The starting design is a 90-residue helical minibinder modelled against acylphosphatase.

Target sequence: MKRVRVFVQGRVQGVFFRAHTRQAALGFNVHGWVRNLPDGRVEALFEGKQRNVEAMVDWCRRGPSHAVVEQLTVLDEPCTGEVADFIIRYE

Starting binder sequence: MMSLKEKMEYQIKNYQFDELTETIKDLDRKTLVEAFKVSMKARGYSDDNIEKFVKDFSNEDLAMSIAEGLIDAYVAGKFKVLNKVIKILQ

In silico complex, binder last:
Amino acid sequence: MKRVRVFVQGRVQGVFFRAHTRQAALGFNVHGWVRNLPDGRVEALFEGKQRNVEAMVDWCRRGPSHAVVEQLTVLDEPCTGEVADFIIRYE
Amino acid sequence: MMSLKEKMEYQIKNYQFDELTETIKDLDRKTLVEAFKVSMKARGYSDDNIEKFVKDFSNEDLAMSIAEGLIDAYVAGKFKVLNKVIKILQ
């Protein structure tokens, strides 16, 4: 089991990044959440089987077709199992 | 009976993205495009990028982007942009 927090910088808001992230996470059976930050970044939390979490991180490097991902920051975190779904957060 | 403005304000304050999208998606395309442009310009997109999005986006895509932007503006305290977009939509 692996848990990561990611920060996505670039032209990533208003282009359905959050919705596509949720769709990808459900397809990879990855739990967590995604949100827009006031500074223009996207922040996400991914928890699940290591290979599936790695696939989610690789997906974030590209993003949806209208996004331009300029930088991806990935921070490892201890697994907690506290998240059972994948949701879009607003705070 | 709530006005359109009051309904949108309630949905924004309560983070009701899906409901907000449904509330505005059936507005005419000219109105959706005008609101979308204001929203995306406030996010820092150029006029050229915005026109490319308009060519690619359905009315539902525009509504989803506008709804996302309304809630994000509310959370960030960007009330000038929030109120401008609401005024276009009502």

All structures and outcomes here are computed rather than measured, with each edit judged by how a structure prediction rates the resulting interface.

The binder sits against the target loop running from Val12 to Phe16. Its fifth helix supplies much of the contact, meeting target Gly14, Phe16, Arg18, Asn36 and Tyr90. Its fourth helix reaches target Arg11, Val15 and His66, while the third helix and several loops complete the site. Each variant makes one edit to the parent sequence, meaning the best binder design up to that point.

## Tyr15Glu

Binder Tyr15 lies in a loop and rests against target Tyr90. With glutamate in its place, predicted affinity decreases, and the parent sequence stays as it is. The variant cannot be placed on the target with confidence, so its contacts are unknown. Losing the packing between aromatic side chains is a plausible cost.

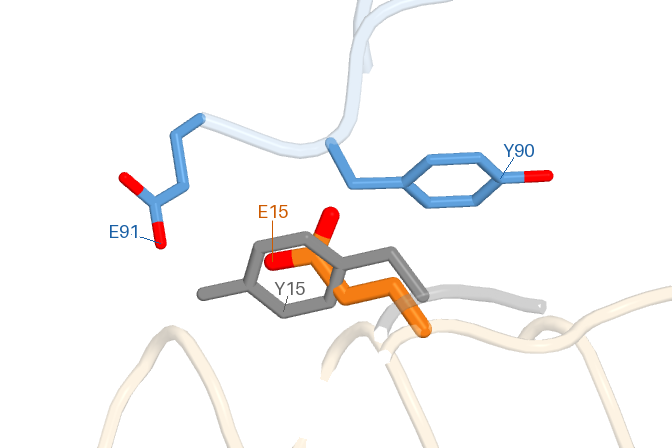
Tyr15Glu is shown near target Tyr90 and Glu91, with the old side chain in gray, the new one in orange and target residues in blue. Dashes in these pictures mark polar contacts in a single prediction; a bond that most other predictions lack is treated as absent in the text.

## Asp61Gln

On the binder's fifth helix, Asp61 lies against target Phe16. Changing it to glutamine improves the modelled interface greatly, and the edit is carried forward. Gln61 touches the same ring, while binder Ser65 ceases to. A longer, neutral side chain probably suits an aromatic surface better than a short, charged one that is costly to shield from water. Glutamine also tends to favor helices more than aspartate does.

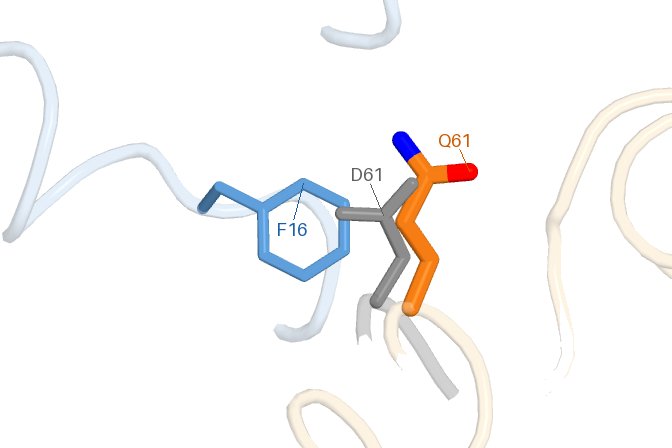
Asp61Gln is shown beside target Phe16.

## Asp72Ser

Further along that helix, binder Asp72 forms a salt bridge with target Arg18 and both touches and hydrogen-bonds to target Asn36. The serine variant is expected to be a much weaker binder and is set aside. No reliable bound arrangement emerges for it. Serine is shorter and uncharged, so it may be unable to maintain the polar contacts that aspartate makes here.

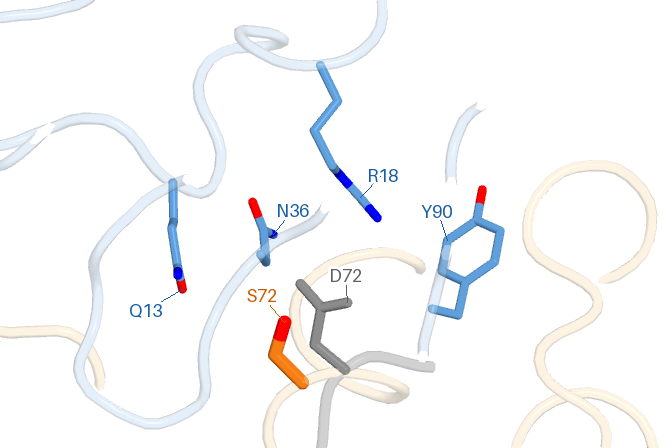
Asp72Ser is shown among target Gln13, Arg18, Asn36 and Tyr90.

## Asn49Glu

Asn49, on the binder's fourth helix, hydrogen-bonds to Arg11 on a target strand. Predicted affinity increases with glutamate, which joins the parent sequence. Glu49 lies along the arginine and forms a salt bridge with it, and binder Arg43 gains contact with target Gly14. The likely benefit is that a positive target side chain now has an oppositely charged partner.

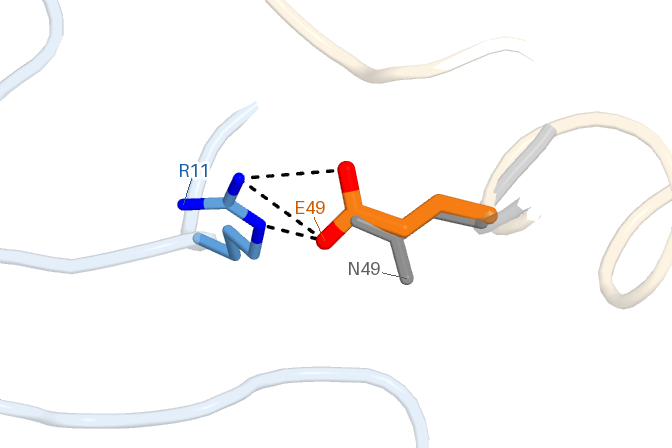
Asn49Glu is shown next to target Arg11.

## Ile71Tyr

Binder Ile71 presents a branched, nonpolar side chain from the fifth helix to target Tyr90. When it becomes tyrosine, the modelled interface deteriorates sharply, so isoleucine stays. Tyr71 still meets target Tyr90 and adds a hydrogen bond to its backbone. However, binder Tyr15 loses contact with that residue, and binder Glu68 loses a hydrogen bond to target Asn36. The bulky ring may displace its neighbors at a cost that the new bond cannot repay.

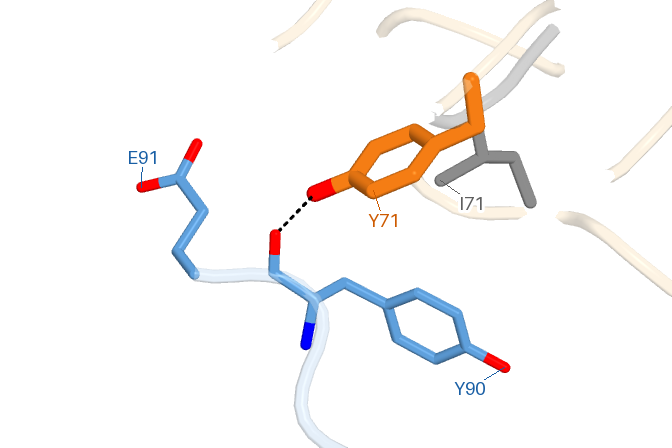
Ile71Tyr is shown with target Tyr90 and Glu91.

## Val75Arg

Val75, also on the binder's fifth helix, touches Glu91 at the end of the target chain. Arginine here brings a large decrease in predicted affinity and is not kept. It lies against target Tyr90 and Glu91 and hydrogen-bonds to the backbones of target Asn36 and Tyr90, while binder Asp72 loses its packing against Asn36. These mostly added contacts do not readily explain the result. One possibility is that a long, charged side chain is costly to confine here.

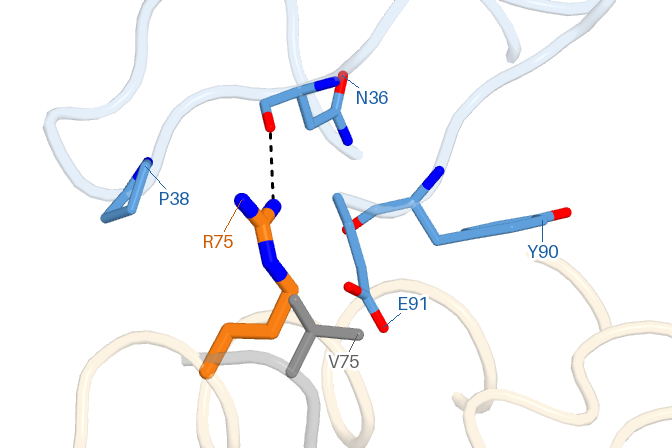
Val75Arg is shown among target Asn36, Pro38, Tyr90 and Glu91.

## Phe53Val

From the fourth helix, binder Phe53 reaches both Val15 and His66 of the target. Valine is expected to make a weaker binder, and the parent sequence is unchanged. Val53 touches only His66. Binder Tyr45 picks up contact with target Val15, but binder Phe57 loses target His66 and binder Tyr15 loses target Tyr90. Valine seems too short to span this patch, and its branching close to the backbone is less suited to a helix.

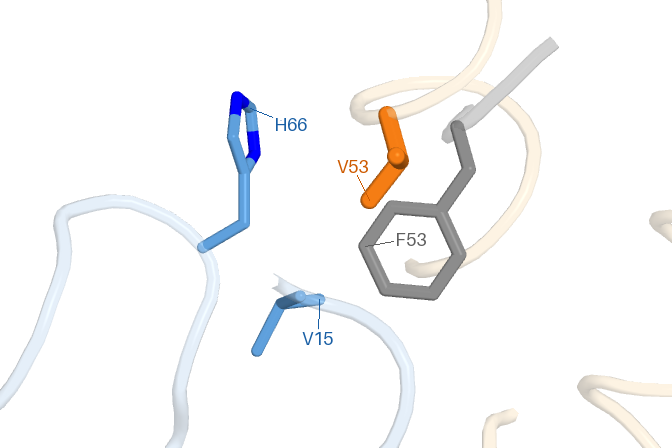
Phe53Val is shown beside target Val15 and His66.

## Phe53Leu

This variant replaces the same binder phenylalanine, which contacts target Val15 and His66, with leucine. The modelled interface improves, and Leu53 is carried forward. Both target contacts survive. Binder Tyr45 also gains a hydrogen bond to the backbone of target Val12, and binder Asp56 settles against His66, although binder Arg43 leaves target Gly14. Taken with the valine result, this suggests that the position needs nonpolar reach, which leucine provides with less bulk than a ring.

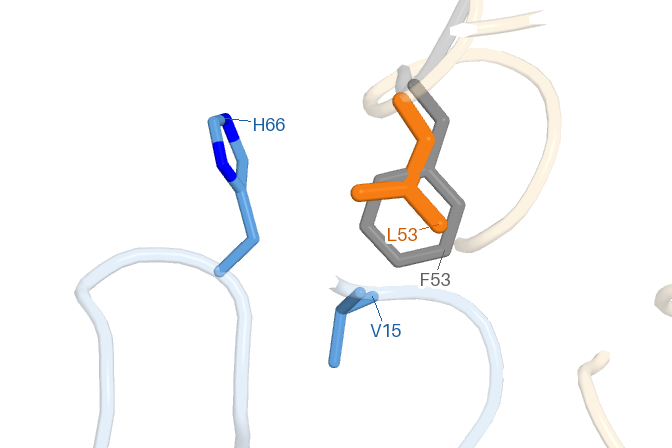
Phe53Leu is shown beside target Val15 and His66.

## Asp72Glu

Glutamate preserves the charge of binder Asp72, the partner of target Arg18 and Asn36, and lengthens the side chain by one carbon. Predicted affinity decreases steeply, so aspartate remains. Glu72 makes the same kinds of contact, but hydrogen bonds disappear between binder Glu68 and target Asn36 and between binder Tyr45 and the backbone of target Arg11. The extra length may disturb the surrounding polar network. With serine also disfavored, the position appears to depend on aspartate's particular geometry.

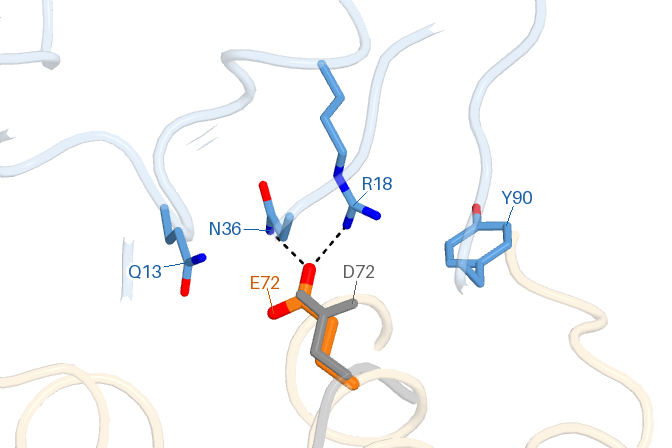
Asp72Glu is shown among target Gln13, Arg18, Asn36 and Tyr90.

## Met40Tyr

Met40, on the binder's third helix, rests on target Gly14. With tyrosine there, the design is expected to be a far weaker binder, and the edit is dropped. Its placement on the target is too uncertain to read contacts from. Because glycine has no side chain, this position faces the target backbone, where there may be no room for a rigid ring.

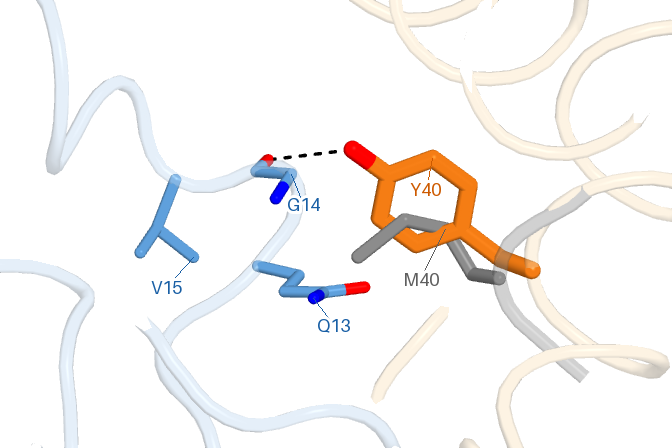
Met40Tyr is shown against target Gln13, Gly14 and Val15.

## Phe17Glu

Binder Phe17, on the second helix, only grazes target Tyr90. Replacing it with glutamate increases predicted affinity, and the edit enters the parent sequence. Glu17 lies against Tyr90, hydrogen-bonds to it and forms a salt bridge with target Arg18. In exchange, binder Asp72 gives up its own bridge to Arg18, and binder Tyr45 loses hydrogen bonds to the backbones of target Arg11 and Val12. Turning a little-used ring into a well-placed polar partner apparently outweighs those losses.

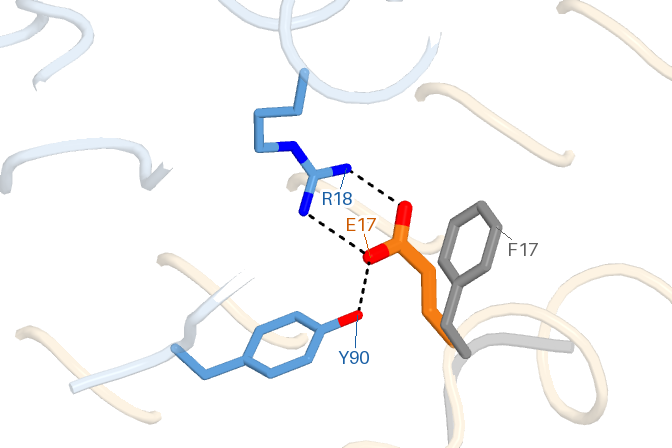
Phe17Glu is shown with target Arg18 and Tyr90.

## Lys84Glu

Lys84 sits on the binder's sixth helix and has no lasting contact with the target. Reversing its charge with glutamate leaves predicted affinity essentially unchanged, and lysine is retained. Glu84 finds no target partner either. This suggests that the earlier gains from glutamate reflect local pairing more than a general benefit of negative charge.

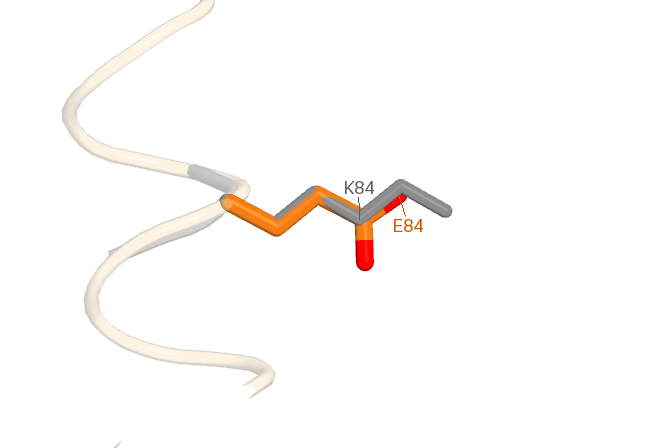
Lys84Glu is shown with no target residue close enough to be drawn.

## Glu68His

Binder Glu68, on the fifth helix, lies against target Arg18 in a salt bridge and hydrogen-bonds to target Asn36 and the backbone of target Gly14. The modelled interface deteriorates with histidine, which is not adopted. His68 merely brushes target Phe16 and Arg18. Binder Glu17 also loses its bridge to Arg18, while binder Asp72 regains one. A mostly neutral ring probably cannot replace a carboxylate that ties these parts of the site together.

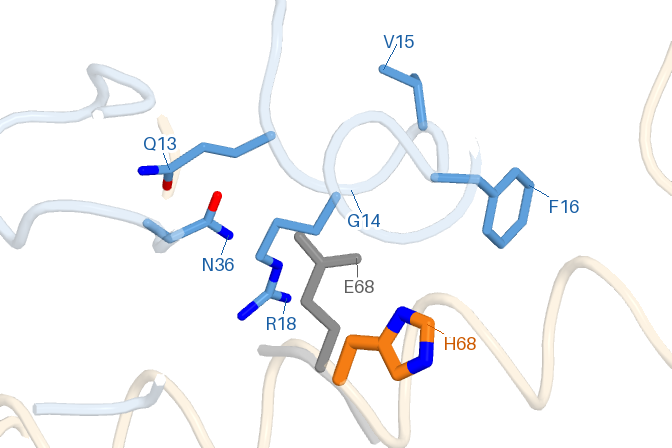
Glu68His is shown amid target residues including Gly14, Phe16, Arg18 and Asn36.

## Arg43Asn

On the third helix, binder Arg43 leans against target Gln13. Shortening it to asparagine decreases predicted affinity markedly, so the parent sequence keeps arginine. Asn43 hardly reaches Gln13, and binder Asp56 loses its packing against target His66. Arginine's length and greater preference for helices may both matter, though these modest contact changes do not fully explain so large an effect.

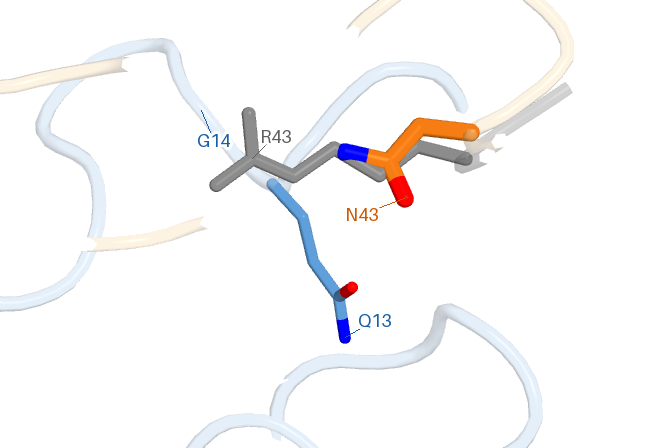
Arg43Asn is shown near target Gln13 and Gly14.

## Lys78Arg

Lys78, in a binder loop, donates a hydrogen bond to the backbone of target Pro38. The arginine variant is expected to bind about as well as the parent sequence and is not carried forward. Arg78 makes the same bond, so either long, positive side chain seems able to serve.

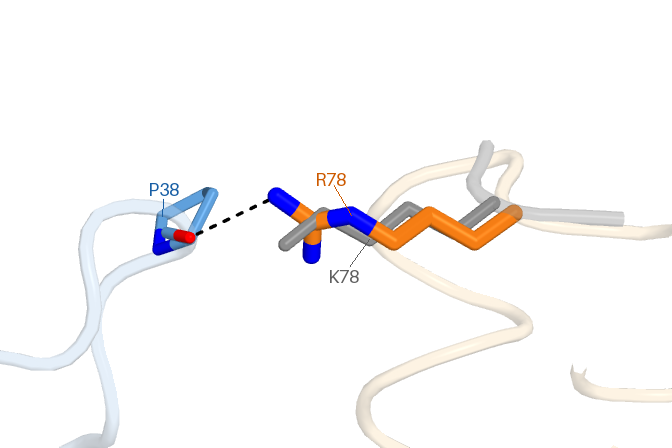
Lys78Arg is shown next to target Pro38.

## Ser65Thr

Binder Ser65, on the fifth helix, touches target Gly14 and hydrogen-bonds to its backbone. The modelled interface holds steady with threonine, and serine stays. Thr65 preserves both interactions, while binder Arg43 gains a hydrogen bond to target Gln13. The shared hydroxyl is probably what matters, with the extra methyl group simply tolerated.

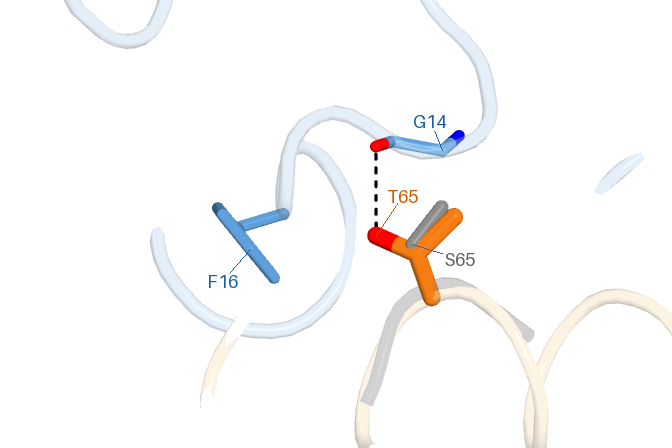
Ser65Thr is shown with target Gly14 and Phe16.

## Met40Thr

Here binder Met40, which lies on target Gly14, becomes the smaller threonine. Predicted affinity is about the same, and methionine is kept. Thr40 has no persistent target contact, though binder Arg43 again gains a hydrogen bond to target Gln13. Set beside the tyrosine variant, this implies that avoiding bulk here matters more than preserving methionine's contact.

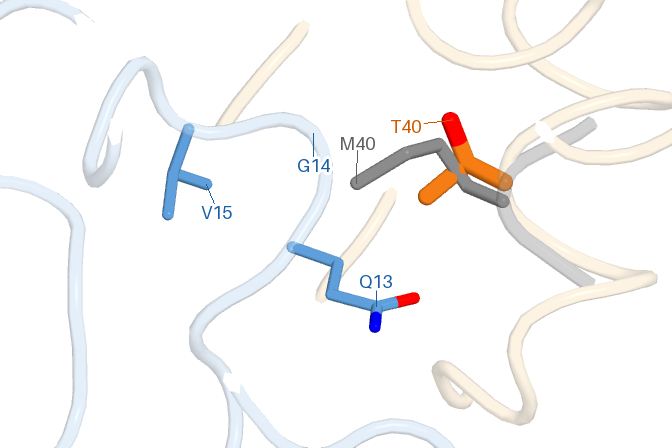
Met40Thr is shown against target Gln13, Gly14 and Val15.

## Ile71Met

This edit exchanges binder Ile71, which contacts target Tyr90, for unbranched methionine. There is no clear change in the modelled interface, so the parent sequence stands. Met71 still meets Tyr90, while binder Tyr15 loses its packing against target Glu91. A flexible, nonpolar side chain of moderate size appears to fit where the larger tyrosine does not.

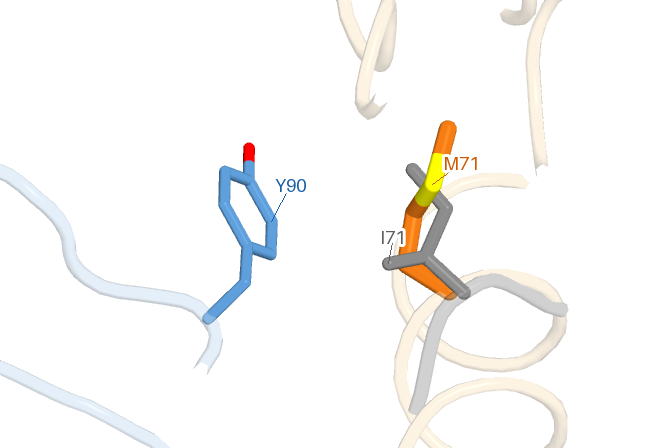
Ile71Met is shown beside target Tyr90.

## Met64Gln

Met64, on the binder's fifth helix, helps cover target Phe16. Glutamine is expected to make neither a stronger nor a weaker binder, and the edit is left out. Gln64 keeps the contact with the ring. As at binder position 61, a neutral side chain of sufficient length seems able to lie against Phe16 even with a polar tip.

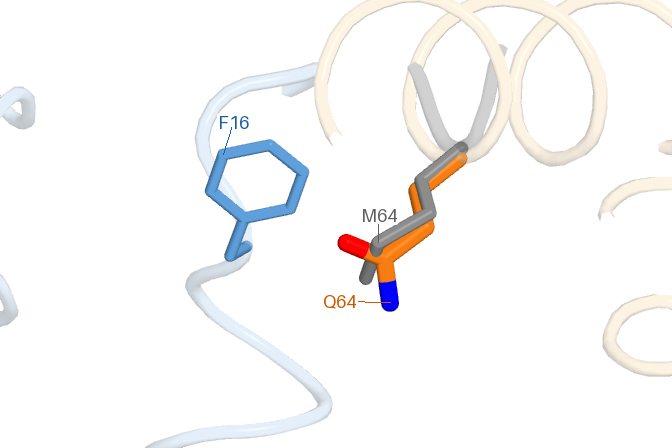
Met64Gln is shown beside target Phe16.

## The resulting design and what the target favors

The best design overall is Phe17Glu + Asn49Glu + Phe53Leu + Asp61Gln. Its interface is modelled with confidence, and its predicted affinity is far higher than that of the starting design.

Final binder sequence: MMSLKEKMEYQIKNYQEDELTETIKDLDRKTLVEAFKVSMKARGYSDDEIEKLVKDFSNEQLAMSIAEGLIDAYVAGKFKVLNKVIKILQ

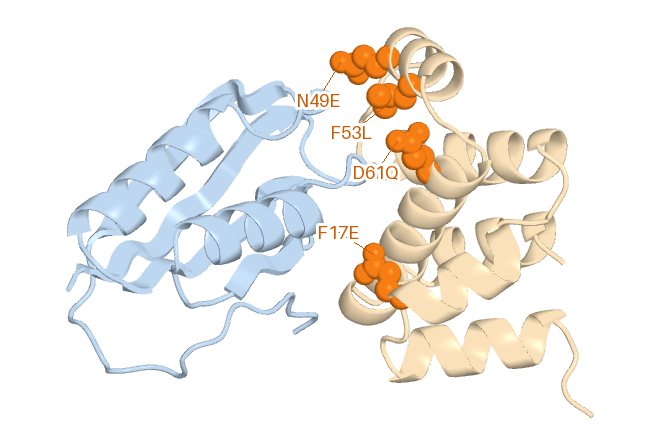
The final complex is shown with the target in pale blue, the binder in pale orange and the side chains of Phe17Glu + Asn49Glu + Phe53Leu + Asp61Gln as orange spheres.

The predictions favor uncharged side chains over target Val15 and Phe16. Binder Phe57, Gln61 and Met64 cover Phe16, and replacing aspartate with glutamine at position 61 gives the largest predicted gain. Against target Val15 and His66, binder position 53 does best with leucine, ahead of both the bulkier phenylalanine and the shorter valine.

Around that patch, they favor precisely placed acidic groups: binder Glu49 for target Arg11, binder Glu17 and Glu68 for target Arg18, and binder Glu68 and Asp72 for target Asn36. They also favor keeping the binder's long Arg43 against target Gln13, and its aromatic Tyr15 and a medium-sized nonpolar residue at position 71 against target Tyr90. Binder Tyr45, Asp56 and Phe57 contact the target too, but no variant tests them.

There is latitude in the binder for serine or threonine at position 65, lysine or arginine at 78, methionine or glutamine at 64, and methionine or threonine at 40. The predictions argue against tyrosine at 40 or 71, arginine at 75, histidine at 68, and either shortening or lengthening Asp72. A new hydrogen bond alone does not ensure a better modelled interface, so the side chains to prefer are those that match their target partner in both size and charge.